The target is a DUF309 domain-containing protein.

Target sequence: MTALQATSPLPTLPGDVVALPARPHHPGTGSVADMALLEEVKQACPERTDPGKWRQNRTYRYGWSLFEAGFYWEAHEVWEPVWLACRPNSLEKSFLRAAIQLTNACLKDAMGKTNAARRLFDEVEGLVSELKTALGAENTSYMGVDMTRFARRES

Starting binder sequence: MTEEEREREEIPRLAAFLERRVEELRREARETGDPSARFDLAQFNAIMNSPSYAGMSLLERLRRAYLTIAPD

Computed backbone of the complex, before any changes:
């Protein structure tokens, strides 16, 4: 069980935030300590999201660690400032929107809200399709992540 | 119909739906104690009021809220 929570799609790098919340949280809930950690990571977000420097963006990278460990609300939270710091109408803004919506889809799926999850996964699929078109057929990765990571989880 | 005309019609339609849906969720949370209703209300509040969404247009916020809290 714990082995899957330690896996991230990105290679581990020096300076990565490794601490996880004590347990998954819902909007408006959470211990003071877990919220303080999340806020610290969010405040460390670079002012501009440079897709070429994703390796140096600890806020972005922590979002994937959280997501893969099943902390979907927390991943959503740390990716919001990363998304906000993207240039308007950029590929990285579309990519971060897809990542954020993936967390929402997974949240609904975890709650057993099958139709809500389906609607959100459909949106993610559309965003990823547009991103793939813009990147070109030979490019299967963006910001260190293979686009297949956005695929709907089998249940 | 033009894209601008579609957006003008969609905003009041989504707003009206979400207003009714939020009241339904508030009632469910109050009367049943349903954790799912409370979760949906918290997500709606975050989408509409969090500074993290400041770069989103009203229409984008309403569409995101709809996808998130529409009935299962």
């Amino acid at each position: 069980m714990t082995a899957l929570q330690a896996t991230s799609p990105l290679p581990t790098l020096p300076g990565d935030v490794v601490a996880l919340p004590a347990r998954p949280h819902h909007p408006g809930t959470g211990s003071v300590a877990d919220m303080a950690l999340l806020e610290e990571v969010k405040q460390a977000c670079p002012e501009r999201t440079d897709p070429g420097k994703w390796r140096q963006n600890r806020t972005y990278r922590y979002g994937w660690s959280l997501f893969e460990a099943g902390f979907y609300w927390e991943a959503h939270e740390v990716w919001e400032p990363v998304w906000l710091a993207c240039r308007p109408n950029s590929l990285e803004k579309s990519f971060l929107r897809a990542a954020i919506q993936l967390t929402n889809a997974c949240l609904k799926d975890a709650m057993g809200k099958t139709n809500a999850a389906r609607r959100l996964f459909d949106e993610v699929e559309g965003l990823v399709s547009e991103l793939k078109t813009a990147l070109g057929a030979e490019n299967t990765s963006y910001m260190g992540v293979d686009m297949t990571r956005f695929a709907r989880r089998e249940s | 119909m033009t894209e601008e005309e579609r957006e003008r019609e969609e905003i009041p339609r989504l707003a009206a739906f979400l207003e009714r849906r939020v009241e339904e969720l508030r009632r469910e949370a109050r009367e049943t104690g349903d954790p799912s209703a409370r979760f949906d209300l918290a997500q709606f509040n975050a989408i509409m009021n969090s500074p993290s969404y400041a770069g989103m247009s009203l229409l984008e916020r309403l569409r995101r809220a709809y996808l998130t809290i529409a009935p299962d």

All structures and binding outcomes described here are computed, not measured.

## Variant 1: positions 39 and 71

The binder receives two replacements, p.Phe39Leu and p.Pro71Val. Phe39, in helix 2, rests against the target's His26, Pro27, Leu107 and Met111. Pro71, in the tail, makes a backbone hydrogen bond to target Arg119.

Modelled in complex with the target, the variant seems a weaker binder, so the starting design stays. No reliable bound arrangement emerges, and neither replacement can be blamed alone.

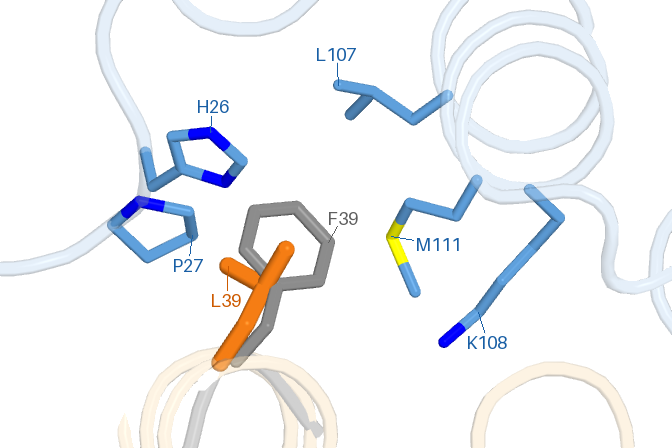
The p.Phe39Leu replacement is overlaid on the earlier pose, with the old side chain gray, the new one orange, and target His26, Pro27, Leu107, Lys108 and Met111 blue. These views use one predicted model apiece and draw its polar contacts as dashes; the discussion ignores those that don't recur across predictions.

## Variant 2: positions 43 and 46

Next come p.Gln43Met and p.Ala46Lys, both in helix 2. Gln43 hydrogen-bonds to target Asn104, while Ala46 has no lasting contact.

Against the starting design, this pair likely wins on binding, and both are kept. Met43 lies against the target's Trp73 and His76, and Lys46 forms salt bridges with its Glu77 and Glu80. Flexible, nonpolar methionine suits aromatic rings, and lysine complements an acidic patch, so either or both may contribute.

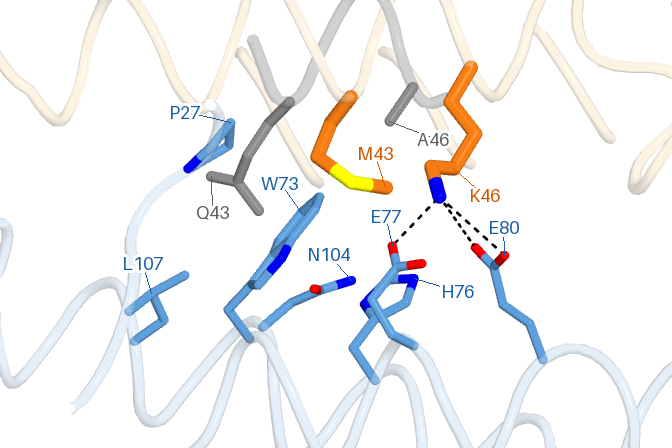
The p.Gln43Met and p.Ala46Lys replacements appear with target Trp73, His76, Glu77, Glu80 and Asn104.

## Variant 3: position 67

In helix 3, p.Leu67Tyr replaces a leucine that touches target Glu123.

Bearing this replacement, the binder is predicted to bind less strongly than the best design so far, and leucine stays. The variant cannot be placed reliably on the target. Perhaps the site accommodates a bulky, rigid ring poorly.

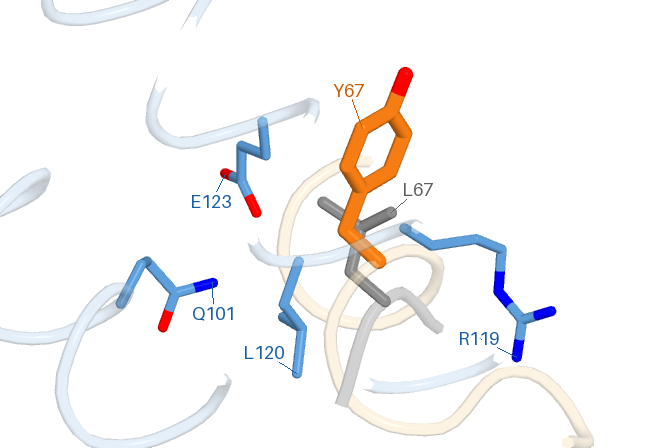
The p.Leu67Tyr replacement appears with target Gln101, Arg119, Leu120 and Glu123.

## Variant 4: position 72

The replacement p.Asp72Tyr alters the binder's last residue, which touches the target's Lys113 and hydrogen-bonds to the backbone of its Thr114, Asn115 and Ala116.

Given p.Asp72Tyr, the variant is expected to fall short of the best design so far, and it is dropped. Its position on the target is uncertain. Small hydrogen-bond acceptors suit the exposed backbone at the start of a helix, and tyrosine probably cannot cap this target helix as aspartate does.

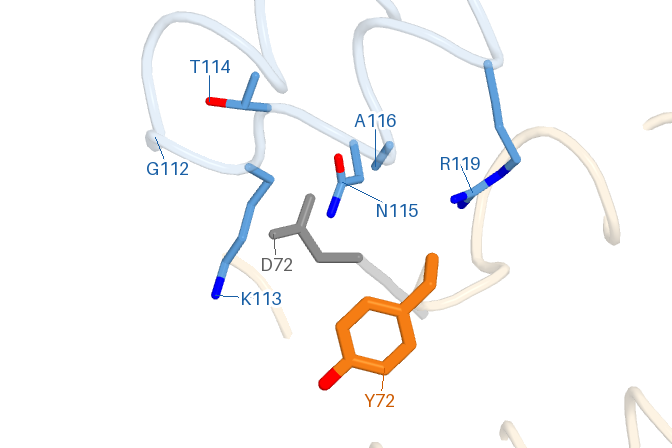
The p.Asp72Tyr replacement is overlaid on the earlier pose beside target Lys113, Thr114, Asn115 and Ala116.

## Variant 5: position 42

In helix 2, p.Ala42Glu replaces an alanine that sits against target Pro27.

The binder with p.Ala42Glu is predicted to be comparable to the best design so far, and alanine stays. Glu42 keeps the Pro27 contact and hydrogen-bonds to target His25, but binder Lys46 loses its salt bridge to target Glu80. The gains and losses may cancel.

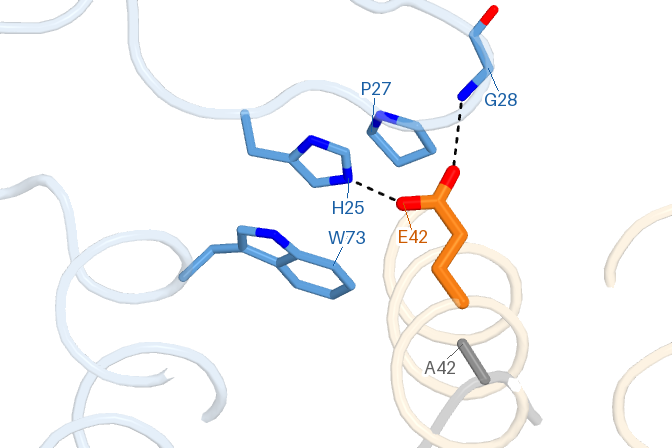
The p.Ala42Glu replacement is shown with target His25, Pro27, Gly28 and Trp73.

## Variant 6: position 72

With p.Asp72Asn, a neutral amide replaces the aspartate that holds the target backbone from Thr114 to Ala116.

In the modelled complex, this variant seems no different as a binder, so aspartate remains. Asn72 makes the same contacts, although binder Tyr53 loses a hydrogen bond to target Glu80. Taken with the tyrosine result, this suggests that size and hydrogen bonding matter more here than side-chain charge.

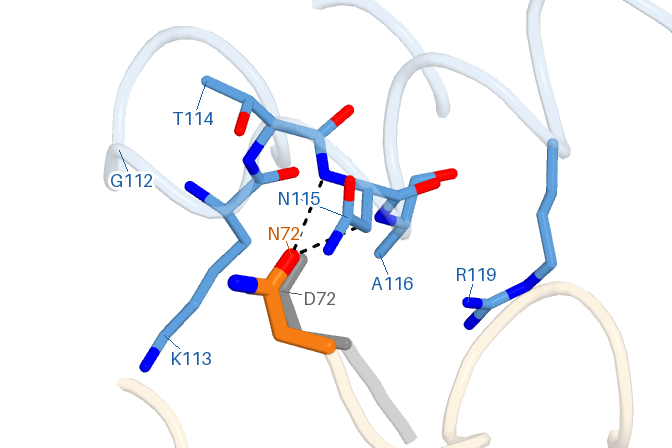
The p.Asp72Asn replacement is shown with target Lys113, Thr114, Asn115 and Ala116.

## Variant 7: position 68

In helix 3, p.Thr68Phe replaces a threonine that meets target Lys108 through a backbone hydrogen bond.

Against the best design so far, p.Thr68Phe wins on predicted binding by a wide margin and is carried forward. Phe68 keeps that bond and settles against the target's Asn104, Leu107 and Lys108, while binder Phe39 and Lys46 also gain contacts. The ring probably buries surface that the short threonine cannot reach, including the nonpolar stem of the target lysine.

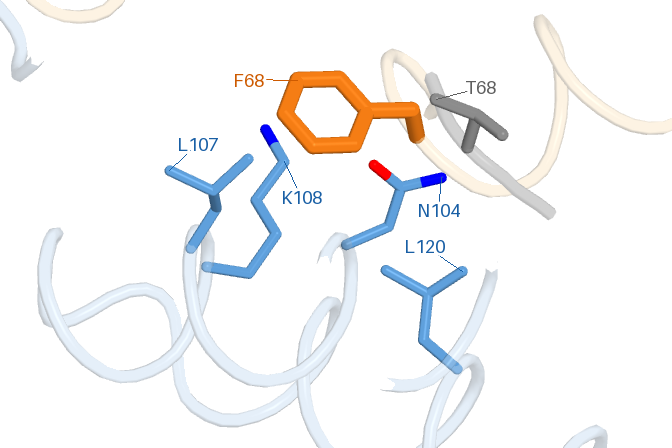
The p.Thr68Phe replacement appears with target Asn104, Leu107, Lys108 and Leu120.

## Variant 8: position 66

Also in helix 3, p.Tyr66Val replaces a tyrosine that only grazes target Arg119.

Bearing valine, the binder is predicted to bind less strongly, so tyrosine is retained. Val66 grazes the same arginine, and the contacts do not explain the loss. One possibility is that valine, which branches close to the backbone, supports the helix less well.

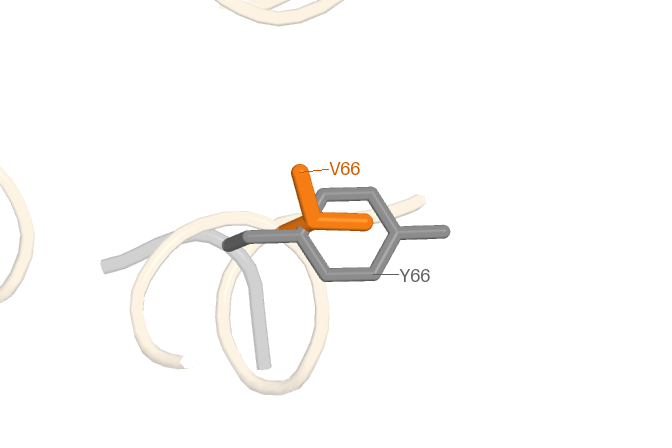
The p.Tyr66Val replacement is shown with no target residue near enough to draw.

## Variant 9: position 64

The replacement p.Arg64Gln changes a helix 3 arginine that lies near another positive charge, target Arg97.

Given p.Arg64Gln, the variant is expected to surpass the best design so far in binding, and it takes over. Gln64 hydrogen-bonds to target Gln101, as the arginine does in the starting design. The likely benefit is making this polar contact without charge repulsion.

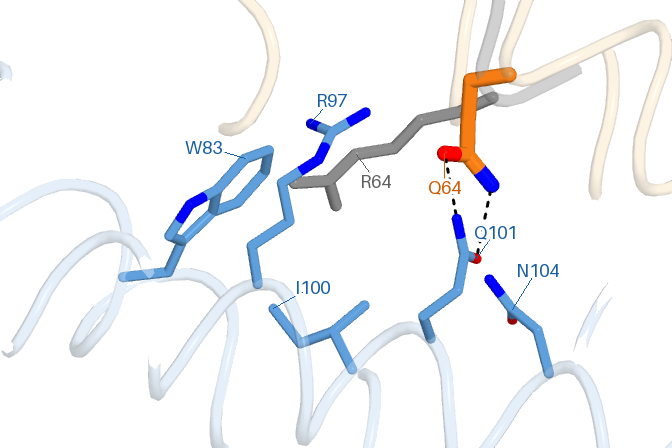
The p.Arg64Gln replacement appears with target Trp83, Arg97, Ile100, Gln101 and Asn104.

## Variant 10: positions 66 and 67

This variant combines p.Tyr66Ala and p.Leu67Phe in helix 3. Tyr66 brushes target Arg119. Leu67 now touches that arginine, makes a backbone hydrogen bond to it, and contacts target Glu123.

Modelled with the target, the variant seems a much weaker binder, and both replacements are discarded. The binder shifts: Phe67 meets target Leu120 and Glu123 but leaves Arg119. Binder Phe39 and Lys46 lose contacts, while Asp34 and Ser36 gain some. Both replaced positions have already fared poorly with other side chains, so either could be responsible.

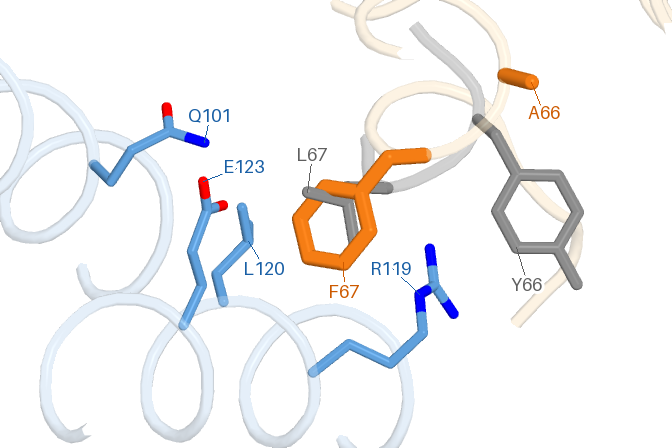
The p.Leu67Phe and p.Tyr66Ala replacements appear with target Gln101, Arg119, Leu120 and Glu123.

## Variant 11: position 36

In helix 2, p.Ser36Met replaces a serine in faint contact with target Pro27, Met111 and Lys113.

Against the best design so far, p.Ser36Met likely loses on binding and is not kept. Met36 lies against target Pro27 and Met111, and contacts appear elsewhere, but binder Phe39 loses touch with target His26. The longer side chain may crowd Phe39, which uses the same patch.

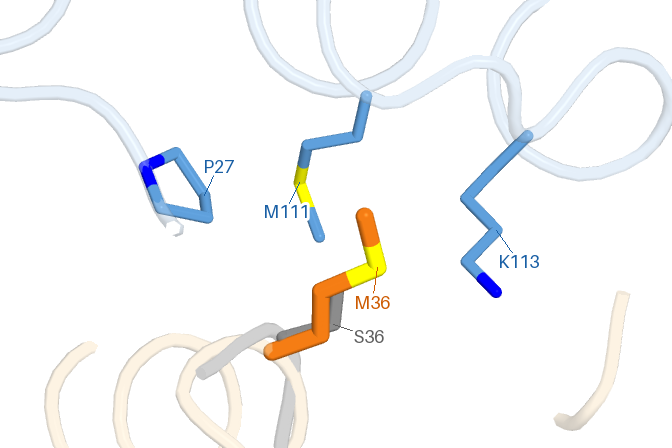
The p.Ser36Met replacement is shown with target Pro27, Met111 and Lys113.

## Variant 12: position 69

In helix 3, p.Ile69Arg replaces an isoleucine that just reaches target Arg119.

Bearing arginine, the binder is predicted to bind far less strongly, so isoleucine stays. Arg69 forms a salt bridge with target Glu123, but the binder shifts. Its Asp34 and Ser36 gain contacts, while its Lys46 leaves target His76 and its Ser52 leaves target Glu80. The new interactions apparently do not repay the disturbance.

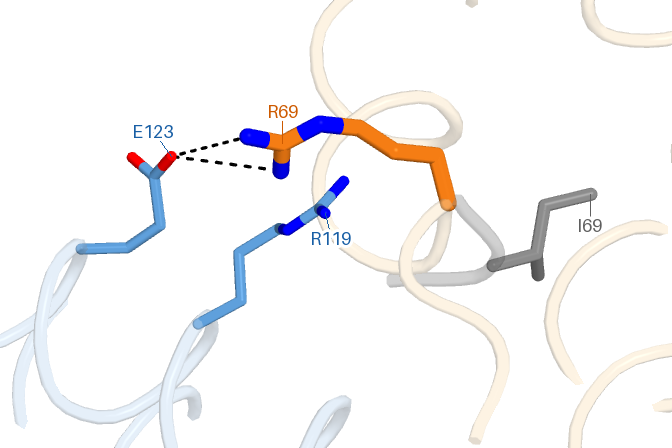
The p.Ile69Arg replacement appears with target Arg119 and Glu123, with the old binder overlaid on the new pose.

## Variant 13: position 40

The replacement p.Asp40Glu lengthens a helix 2 side chain that forms a salt bridge with target Lys108.

Given p.Asp40Glu, binding is expected to fall short of the best design so far, and aspartate is kept. The salt bridge survives, so the contacts offer no explanation. The more flexible glutamate may cost more to hold in place.

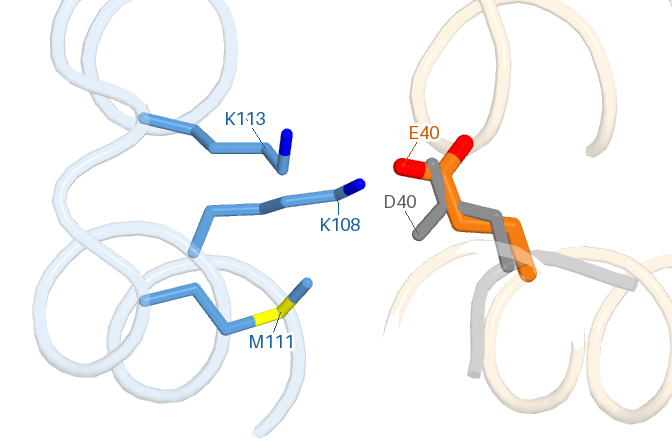
The p.Asp40Glu replacement is shown with target Lys108, Met111 and Lys113.

## Variant 14: position 39

In helix 2, p.Phe39Ile replaces a ring that now touches target His25, His26, Pro27, Trp73, Leu107 and Met111.

The binder with p.Phe39Ile is predicted to be stronger than the best design so far, and it is carried forward. Ile39 touches only target His26 and Met111, while binder Met56 gains contact with target Arg97. A compact side chain may let the binder seat better despite touching less. This does not show that isoleucine beats leucine, which is tested only alongside p.Pro71Val.

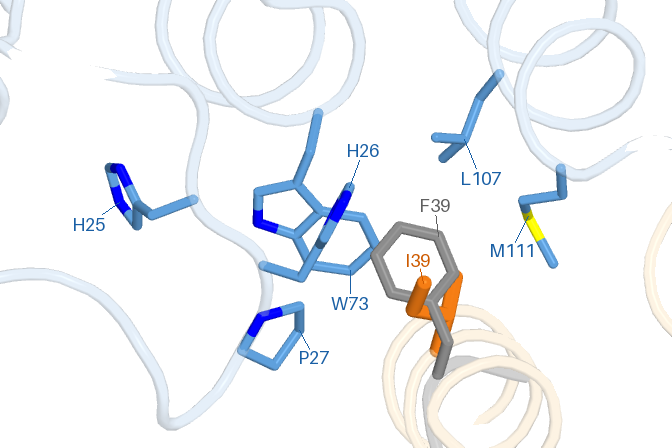
The p.Phe39Ile replacement appears with target His25, His26, Pro27, Trp73, Leu107 and Met111.

## Variant 15: position 35

Early in helix 2, p.Pro35Glu replaces a proline with no consistent target contact.

In the modelled complex, the variant seems to bind about equally well, and proline remains. Glu35 hydrogen-bonds to target His26, but this bond may gain little over those both groups can make with water.

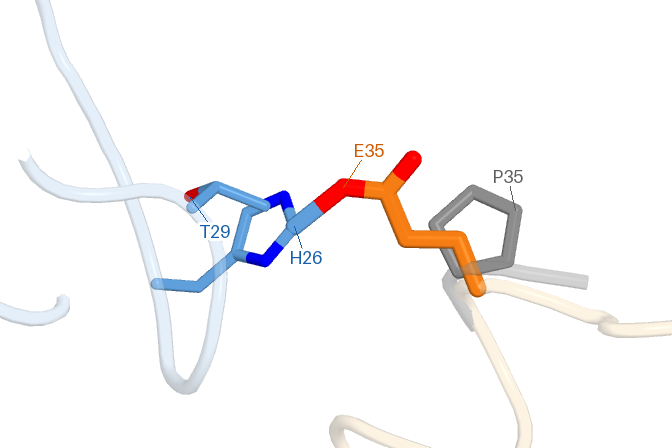
The p.Pro35Glu replacement is shown with target His26 and Thr29.

## Variant 16: position 36

With p.Ser36Asp, an acid replaces the helix 2 serine that skims target Met111 and Lys113.

Against the best design so far, p.Ser36Asp likely ties on binding, so serine stays. Asp36 contacts both residues and forms a salt bridge with the lysine. The cost of shedding water may offset that attraction.

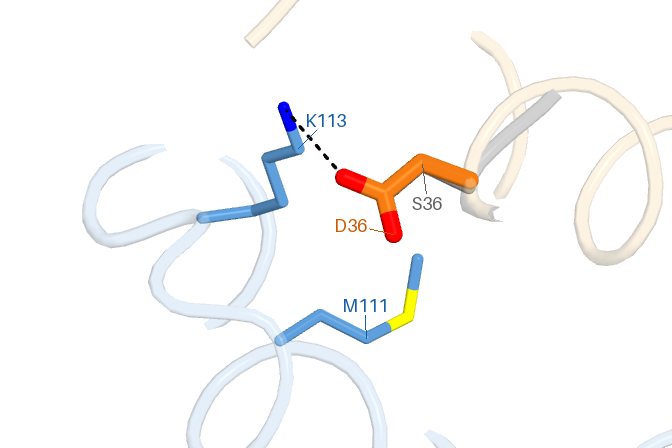
The p.Ser36Asp replacement is shown with target Met111 and Lys113.

## What the target favors

The best design overall is variant 14, which carries p.Phe39Ile, p.Gln43Met, p.Ala46Lys, p.Arg64Gln and p.Thr68Phe. It is predicted to bind far better than the starting design, through a confidently modelled interface.

Final binder sequence: MTEEEREREEIPRLAAFLERRVEELRREARETGDPSARIDLAMFNKIMNSPSYAGMSLLERLRQAYLFIAPD

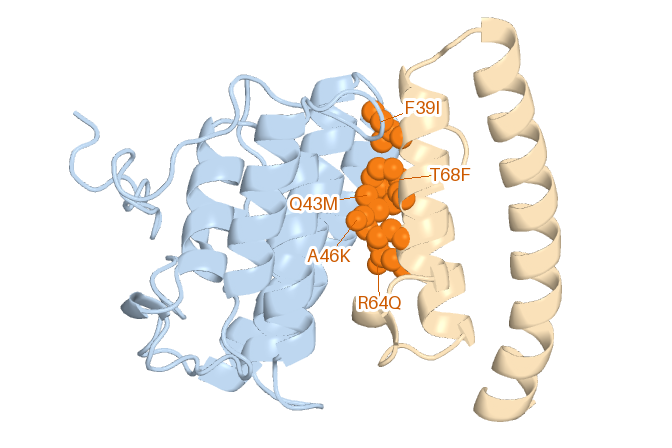
The whole final complex shows the target in pale blue and the binder in pale orange, with side chains that differ from the start as orange spheres.

On binder helix 3, the predictions favor an aromatic ring at position 68 against target Asn104, Leu107 and Lys108, the largest single gain. They also favor a neutral hydrogen-bonding residue at 64, near target Arg97 and Gln101.

On helix 2, they favor a compact hydrophobe at 39 against target His26 and Met111, and a short acid at 40 for target Lys108. Methionine at 43 and lysine at 46, supported only as a pair, cover the target's Trp73, His76, Glu77 and Glu80. In the tail, aspartate or asparagine at 72 suits the target backbone from Thr114 to Ala116.

The predictions argue against aromatic rings at binder positions 67 and 72, shrinking Tyr66, arginine at 69, methionine at 36 and glutamate at 40. Acids at 35, 36 and 42 add polar contacts without a predicted gain, so a new contact is best judged together with what happens across the rest of the interface.